# A nanobody against an alphaproteobacterial SpoIIAA-like protein

Target, a SpoIIAA-like sequence from Alphaproteobacteria: MPITWGVDHDHRIVSATGSGVLTKTDFDGYLDELAAAATLSFGKIFHMDNCRLEMSKEDLVSIGARIRSHEVDQLMGRVAVVAASDELHEQAEKFNAKVLAARPLRVFRDVASAFAWLSDAPIDRAQFVNSRSMAR

Starting nanobody: EVQLVESGGGLVQPGGSLRLSCTASGMGYRILAMGWYRQAPGNQRELAATILSNGRTRYADSVKGRFTISRDKNTVYLQMNSLKPEDTAVYYCHLFVVLPDRLLKSYWGQGTQVTVSS

This is the structural model for those sequences.
């Protein structure tokens, strides 16, 4: 599986790692798995240092449309991309620019900065406080 | 293997101070956050204070201005001033890390009792 991931339920964060060449099919499969695990609303750290994207403009448009379809029913969690090299950083920024979704996405050089940014996301909690318990 | 060695705590009068410390040992992880959660009898565990690896701190509203968290490498300290009976709880050191396989993990201390009694 070119995308592996795990969940930290205490912080409501998915940590995902891409390896090798990532296609639209790989990303769709990843989203399918997150949806099945009910973690689409969790914050996400996506590690890109060992991968590259191979996606057409049409692929990116399709990915964006899919993300927006989920946003109709829920707030999608923030995505923090970790990309240390300038080349990967630029690739992630181009991905974000072509994927038109409401959920924020930012690119960071290291995991600590990514985590700090995800920790500053109170919007999901405020909306859910109105409709459910805060207890864990 | 990761071990958390806690110290501090005890019995103190209202208005008093205590300092907790916690040292994380072991290799093969990168610290994202260290801090303290607390649990009073009959309540759920709640965050008291945490410090992120970039130095940013977060506090529960109930302790803000009275507690100060700081970190020196793998050791986190919690200075607790102006203690109130409501601060009585077991305080658990919390270590949050990223592992070599990029998974995230929490480690918890055994807990340190803090009792504030009039």
């Amino acid at each position: 599986m070119p995308i592996t991931w795990g969940v930290d339920h205490d912080h409501r964060i998915v940590s995902a790692t891409g390896s090798g060449v990532l296609t639209k099919t790989d990303f769709d499969g990843y989203l399918d798995e997150l949806a099945a695990a009910a973690t689409l609303s969790f914050g996400k750290i996506f590690h890109m240092d060992n991968c590259r994207l191979e996606m057409s403009k049409e692929d990116l448009v399709s990915i964006g449309a899919r993300i927006r379809s989920h946003e109709v029913d829920q707030l999608m969690g923030r995505v923090a991309v970790v990309a240390a090299s300038d080349e990967l950083h630029e690739q992630a920024e181009k991905f974000n620019a072509k994927v038109l979704a409401a959920r924020p996405l930012r690119v960071f050089r290291d995991v600590a900065s990514a985590f700090a940014w995800l920790s500053d996301a109170p919007i999901d909690r405020a909306q859910f406080v109105n409709s459910r318990s805060m207890a864990r | 293997e990761v071990q958390l060695v806690e110290s501090g705590g005890g019995l103190v009068q209202p208005g008093g101070s205590l300092r907790l410390s916690c040292t994380a040992s072991g290799m093969g992880y990168r610290i994202l956050a260290m801090g303290w959660y607390r649990q009073a009898p009959g309540n759920q565990r709640e965050l008291a204070a945490t410090i992120l690896s970039n130095g940013r701190t977060r506090y529960a509203d109930s302790v803000k201005g009275r507690f100060t968290i700081s970190r020196d490498k793998n050791t986190v300290y919690l200075q607790m001033n102006s203690l109130k009976p409501e601060d009585t709880a077991v305080y658990y050191c919390h270590l949050f890390v990223v592992l070599p396989d990029r998974l995230l993990k929490s480690y918890w201390g055994q807990g340190t009792q803090v009792t504030v009694s009039s």

Residues are numbered sequentially along each chain, without an antibody numbering scheme. All structures and outcomes here are computed: an interface score from predicted structures judges each variant, with no assay involved.

The site spans a helical surface of the target (Val111, Ala112, Phe115, Ala116, Ser119, Asp120), neighboring strands (Asp8, Ile13, Ser15, Thr17, His47) and loop residues such as His11 and Met134. The nanobody's CDR1 and CDR2 face the helical surface, while CDR3 reaches across the strands. Each variant is built on, and compared with, the working design, meaning the best so far. Substitutions are always in the binder.

## The helical surface and its edge

Alanine 33 to tryptophan, paired with arginine 56 to threonine, scores far below the starting design. Binder Ala33 only grazes target Phe115, while binder Arg56 forms a salt bridge with target Asp120. The variant has no reliable pose. Crowding by the indole or loss of the charge pair could be responsible.

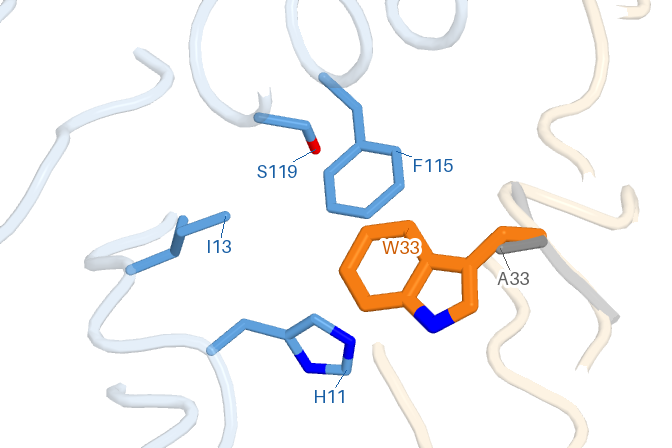
Alanine 33 to tryptophan, laid onto the earlier pose near target His11, Ile13, Phe115 and Ser119, with the old side chain gray, the new one orange and target residues blue. Each close-up shows one of several predicted models, with close polar atoms joined by dashes; only those that persist from model to model count as bonds in the text.

Valine 98 to isoleucine leaves the score about level. The extra carbon turns a glancing contact with target Val111 into real packing, and binder Arg45 and Leu104 gain contacts with target Met134 and Asp8, respectively. These additions bring no clear benefit, and the starting design stays.

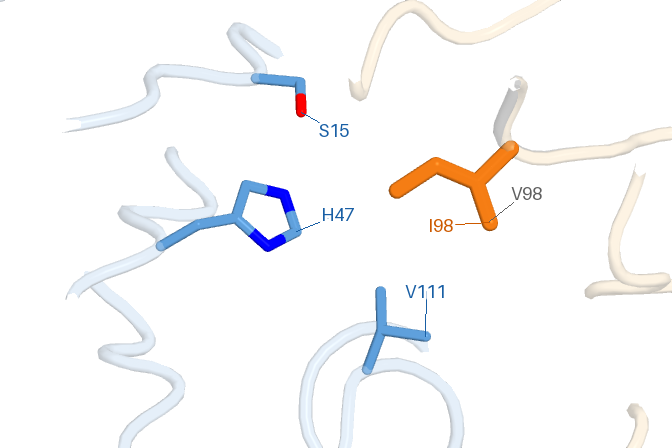
Valine 98 to isoleucine near target Ser15, His47 and Val111, with the old binder laid onto the new pose.

Leucine 52 to threonine with aspartate 101 to serine is predicted to be harmless, but no improvement. Binder Leu52 lies against target Phe115 and Ala116, whereas the shorter threonine just brushes Phe115. Either residue at 101 hardly reaches target Thr17. The packing at 52 therefore seems dispensable.

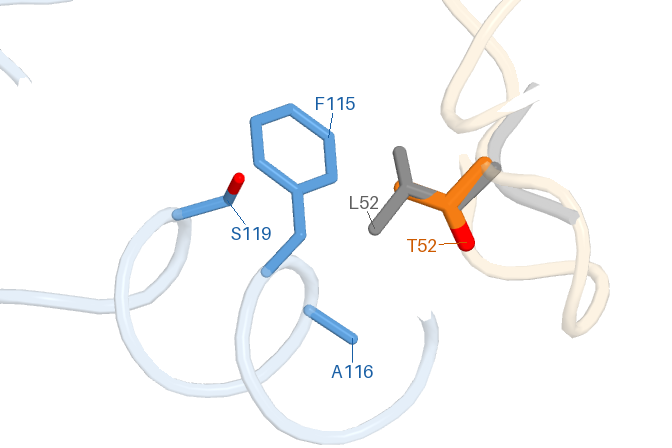
Leucine 52 to threonine beside target Phe115, Ala116 and Ser119.

## CDR3 along the strands

Leucine 104 to serine is expected to reduce affinity sharply. Binder Leu104 rests on target Ile13 and Ser15, and with serine the model cannot place the nanobody confidently. A small polar side chain probably leaves this greasy spot on the strand uncovered.

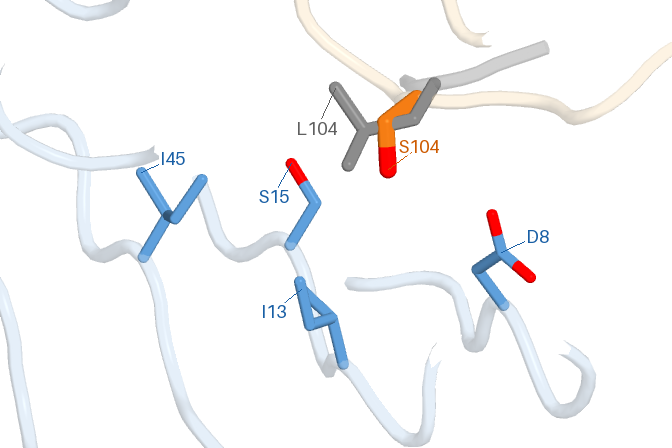
Leucine 104 to serine among target Asp8, Ile13, Ser15 and Ile45.

The calculation strongly disfavors leucine 103 to tyrosine combined with serine 106 to tyrosine. Binder Leu103 skims target Trp5, Gly6 and Ser15, and binder Ser106 skims target Asp8, Asp10 and His11. No dependable pose emerges with the tyrosines, perhaps because one or both rings lack room.

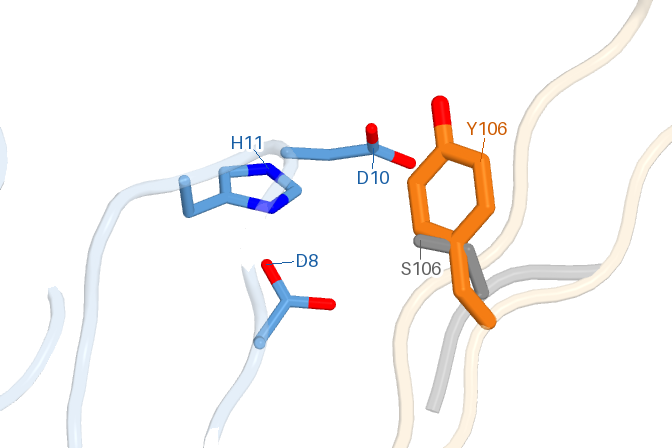
Serine 106 to tyrosine, laid onto the earlier pose near target Asp8, Asp10 and His11.

## Contacts around target Val111 and His47

Serine 53 to glycine together with valine 98 to isoleucine is superior by the score, and the pair becomes the working design. Binder Ile98 again packs against target Val111, and binder Leu104 picks up target Asp8. Position 53 stays in marginal contact with target Ala112. Since Ile98 alone was neutral, the gain presumably needs the glycine, possibly for its backbone freedom, though the contacts do not show why.

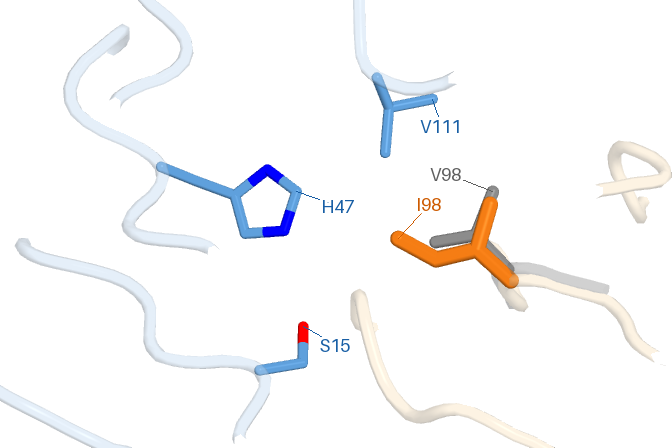
Valine 98 to isoleucine near target Ser15, His47 and Val111.

Arginine 102 to leucine plus leucine 103 to histidine scores below this new working design. Binder Leu102 keeps the arginine's backbone hydrogen bond to target Ser15 and its packing on His47, and adds Thr17. Binder His103 loses the leucine's faint touch on target Gly6, and the pose moves. Either the lost charge or the histidine could carry the cost.

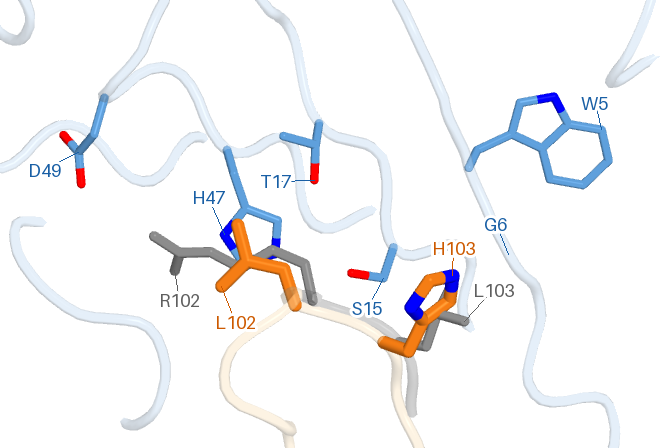
Arginine 102 to leucine and leucine 103 to histidine, with target Trp5, Gly6, Ser15, Thr17, His47 and Asp49.

Asparagine 54 to aspartate with arginine 102 to glycine is predicted to be harmful. Binder Asp54 sits more firmly on target Ala116 than the asparagine does. Binder Gly102 retains the backbone bond to target Ser15 but has no side chain to cover His47. That loss is a plausible cause, although the new carboxylate may contribute.

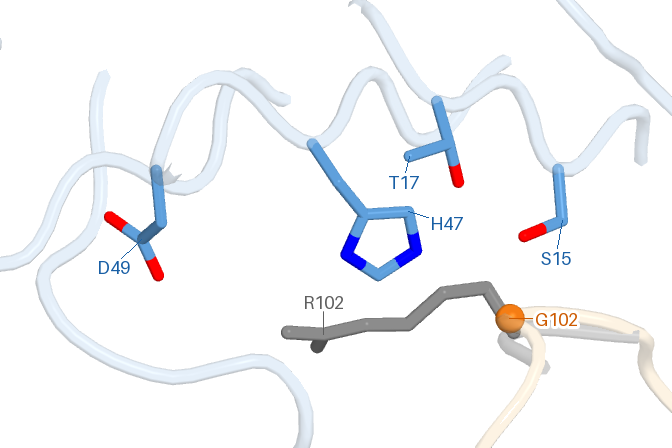
Arginine 102 to glycine near target Ser15, Thr17, His47 and Asp49.

## CDR1 and CDR2 on the helix

Leucine 32 to serine is far inferior by the score. Binder Leu32 packs against target Val111 and Phe115, and the serine variant finds no trustworthy pose. These two nonpolar side chains appear to need a hydrophobic partner large enough to span them.

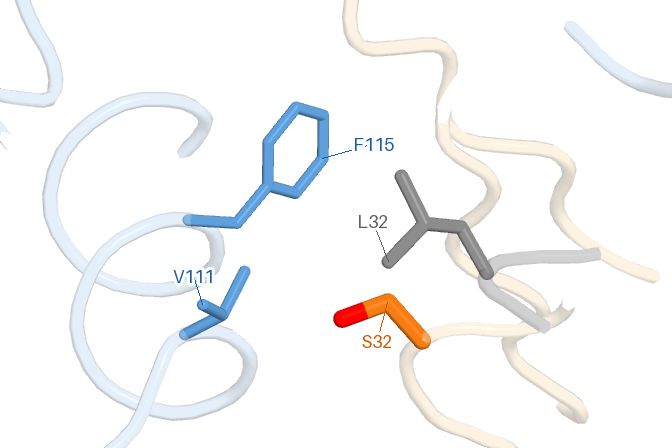
Leucine 32 to serine opposite target Val111 and Phe115.

Arginine 30 to lysine with glycine 53 to glutamate is expected to reduce affinity. Binder Lys30 gives up the arginine's light contact with target Val111. Binder Glu53 presses on target Ala112, and binder Leu52 gains packing on target Phe115. A carboxylate against a methyl group may be a poor trade for glycine, but neither substitution is tested alone.

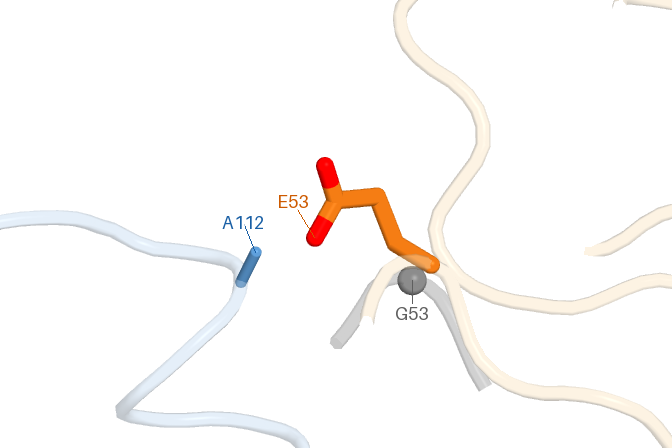
Glycine 53 to glutamate next to target Ala112.

## The pocket between target Asp8, His11 and Phe115

Phenylalanine 96 to glutamine is heavily disfavored by the calculation. The binder's ring nestles against target Asp8, His11 and Phe115, bridging strand and helix. Glutamine leaves the pose uncertain, probably because a flexible amide cannot replace that broad, flat surface.

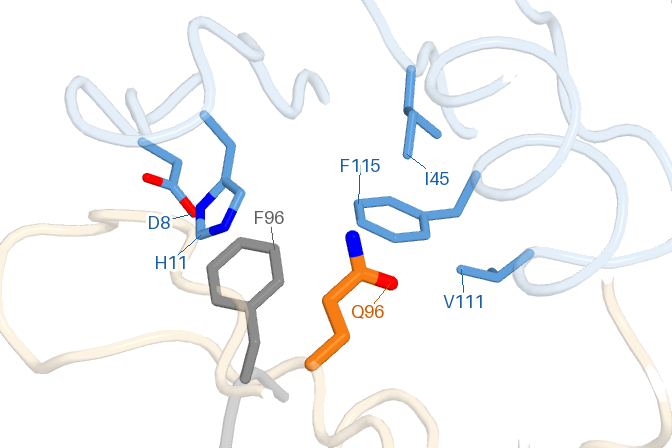
Phenylalanine 96 to glutamine among target Asp8, His11, Ile45, Val111 and Phe115.

Phenylalanine 96 to tyrosine is expected to enhance affinity and joins the working design. The ring keeps all three packing partners, and the variant adds a hydrogen bond to target Asp8, although binder Leu104 stops packing on that residue. Tyrosine likely suits a pocket with aromatic walls and an acidic edge that can accept its hydroxyl.

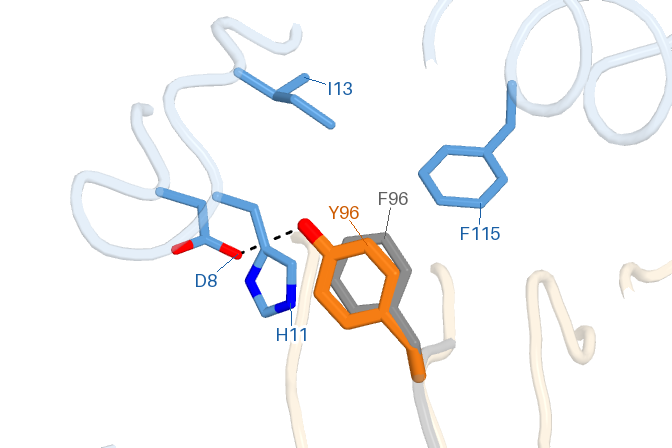
Phenylalanine 96 to tyrosine near target Asp8, His11, Ile13 and Phe115, with the old binder laid onto the new pose.

Tyrosine 96 to isoleucine scores far below the working design. Isoleucine still meets target His11 and Phe115 but loses both the hydrogen bond and the packing with Asp8. The pose shifts, bringing binder Leu104 onto target Phe115 and taking binder Arg30 off target Val111. Hydrophobicity alone seems insufficient without the reach of a ring.

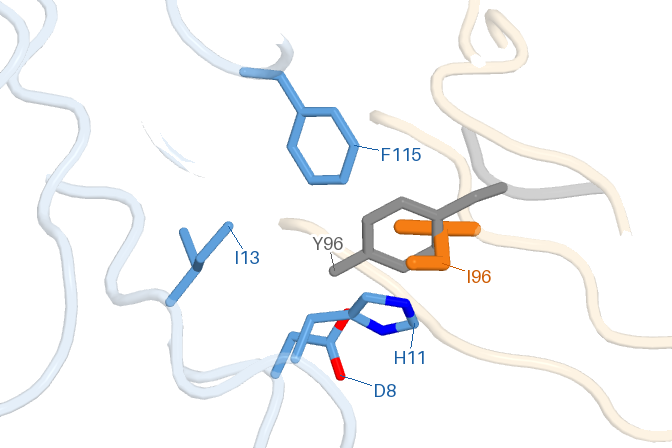
Tyrosine 96 to isoleucine among target Asp8, His11, Ile13 and Phe115.

## The strand face and the CDR1 rim

Arginine 102 to lysine together with leucine 104 to methionine is predicted to be very harmful. In the current working design, binder Arg102 also forms a salt bridge with target Asp49. Lysine loses this while keeping target Ser15 and His47. Binder Met104 holds target Ile13 but lets go of Ser15, and the nanobody changes position.

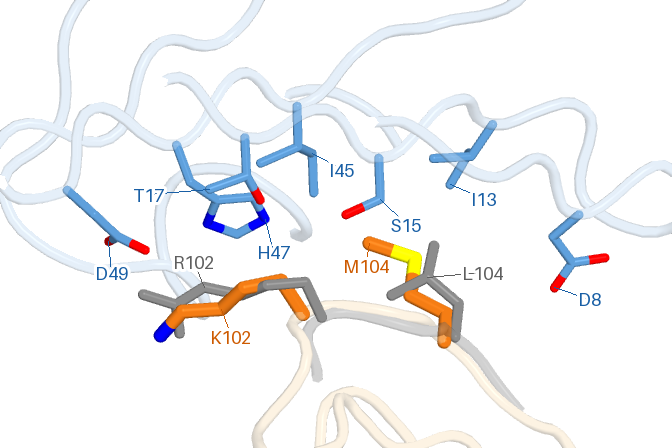
Arginine 102 to lysine and leucine 104 to methionine, with target Asp8, Ile13, Ser15, Thr17, Ile45, His47 and Asp49.

On its own, arginine 102 to lysine makes little difference to the score and is not adopted. Lysine preserves the backbone bond to target Ser15, and its long chain still lies on His47. The missing salt bridge with target Asp49 evidently matters little.

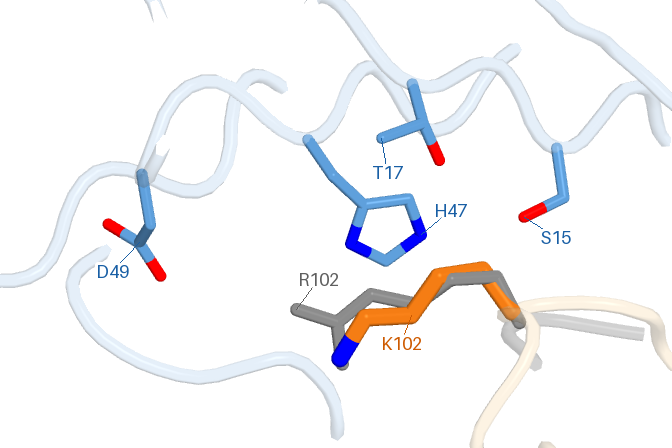
Arginine 102 to lysine near target Ser15, Thr17, His47 and Asp49.

Leucine 104 to methionine alone is inferior by the score, though less so than the pair. Methionine contacts target Ile13 and Ser15 just as leucine does, so the contacts do not explain the drop. A branched, less flexible side chain may fit better, and the lysine seems to compound the cost when both are present.

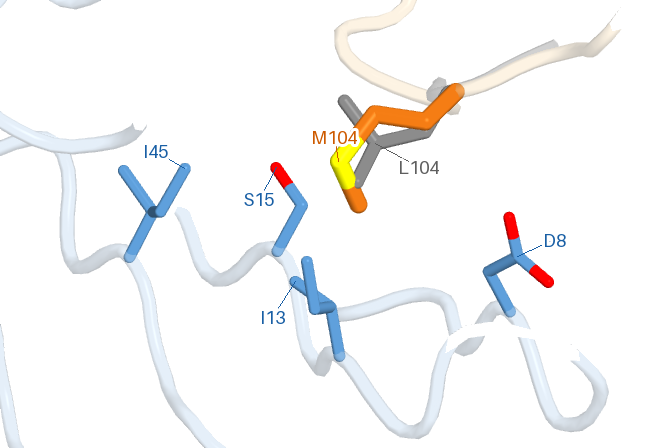
Leucine 104 to methionine among target Asp8, Ile13, Ser15 and Ile45.

Arginine 30 to glutamate with arginine 102 to lysine is favored by the calculation, and both enter the working design. Binder Lys102 behaves as before, keeping target Ser15 and His47 without Asp49. Binder Glu30 only brushes target Val111 and Ala112, where the arginine packs on Val111. Because lysine alone was neutral, Glu30 probably supplies the gain, perhaps through the charge reversal, but no specific contact accounts for it.

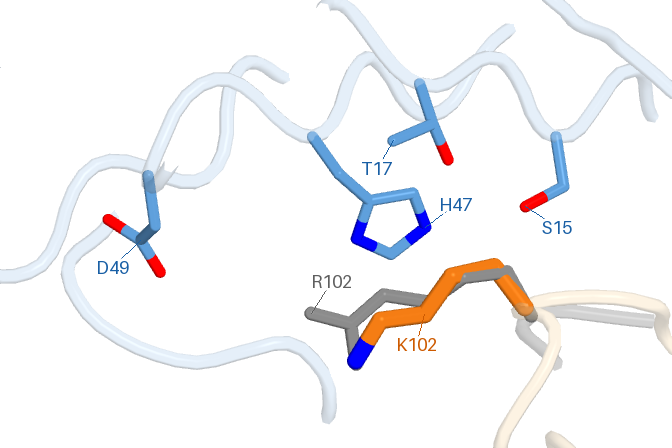
Arginine 102 to lysine beside target Ser15, Thr17, His47 and Asp49.

Leucine 104 to glutamate is expected to reduce affinity greatly. The packing on target Ile13 and Ser15 gives way to an unresolved pose. Burying a charge against an isoleucine is likely costly, in keeping with serine's result at this position.

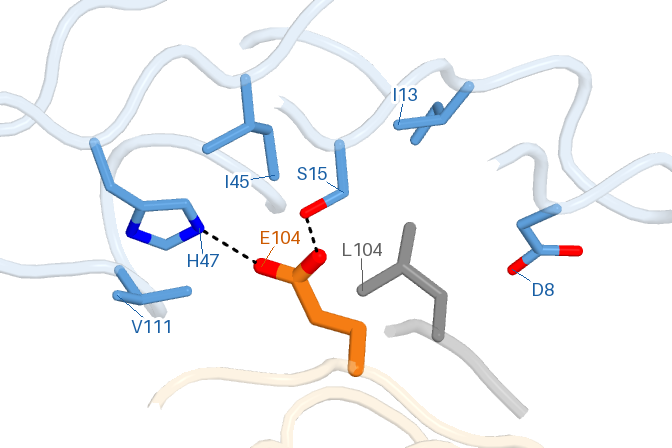
Leucine 104 to glutamate among target Asp8, Ile13, Ser15, Ile45, His47 and Val111.

## The resulting interface

The best design overall: EVQLVESGGGLVQPGGSLRLSCTASGMGYEILAMGWYRQAPGNQRELAATILGNGRTRYADSVKGRFTISRDKNTVYLQMNSLKPEDTAVYYCHLYVILPDKLLKSYWGQGTQVTVSS

It carries Glu30, Gly53, Tyr96, Ile98 and Lys102, scores far above the start, and has a confidently predicted interface. Its framework residues Arg45 and Trp108 also pack on target Met134.

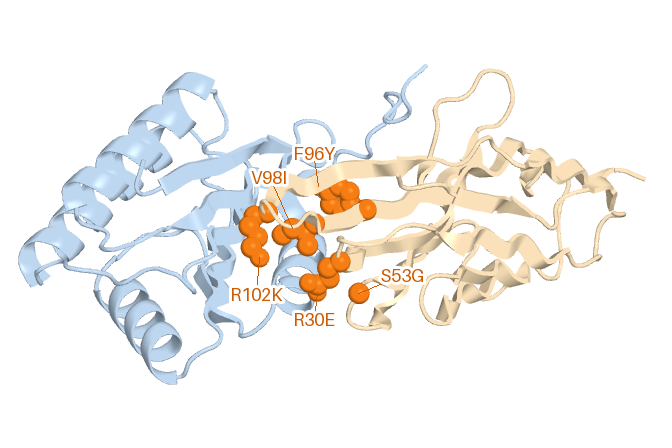
The final complex, with the target pale blue, the binder pale orange and side chains that differ from the start as orange spheres.

The predictions favor a binder built around three positions. Position 32 needs a hydrophobic side chain such as leucine over target Val111 and Phe115. Position 96 needs an aromatic ring against target His11 and Phe115, preferably tyrosine to hydrogen-bond with Asp8. Position 104 needs leucine on target Ile13 and Ser15, where even methionine is disfavored.

Around this core, binder position 102 accepts arginine or lysine, bonding through its backbone to target Ser15 and covering His47. The favored design also keeps binder Arg56 paired with target Asp120 and binder Arg58 bonded to the backbone of target Ser119, despite the like charge of target Arg125 nearby. Glycine at 53 and glutamate at 30 appear helpful alongside their partner substitutions.

The calculations argue against small or charged replacements for the core leucines, against losing the ring at 96 and, less certainly, against bulky aromatics at 33, 103 and 106. Extra contacts alone do not reliably improve predicted binding.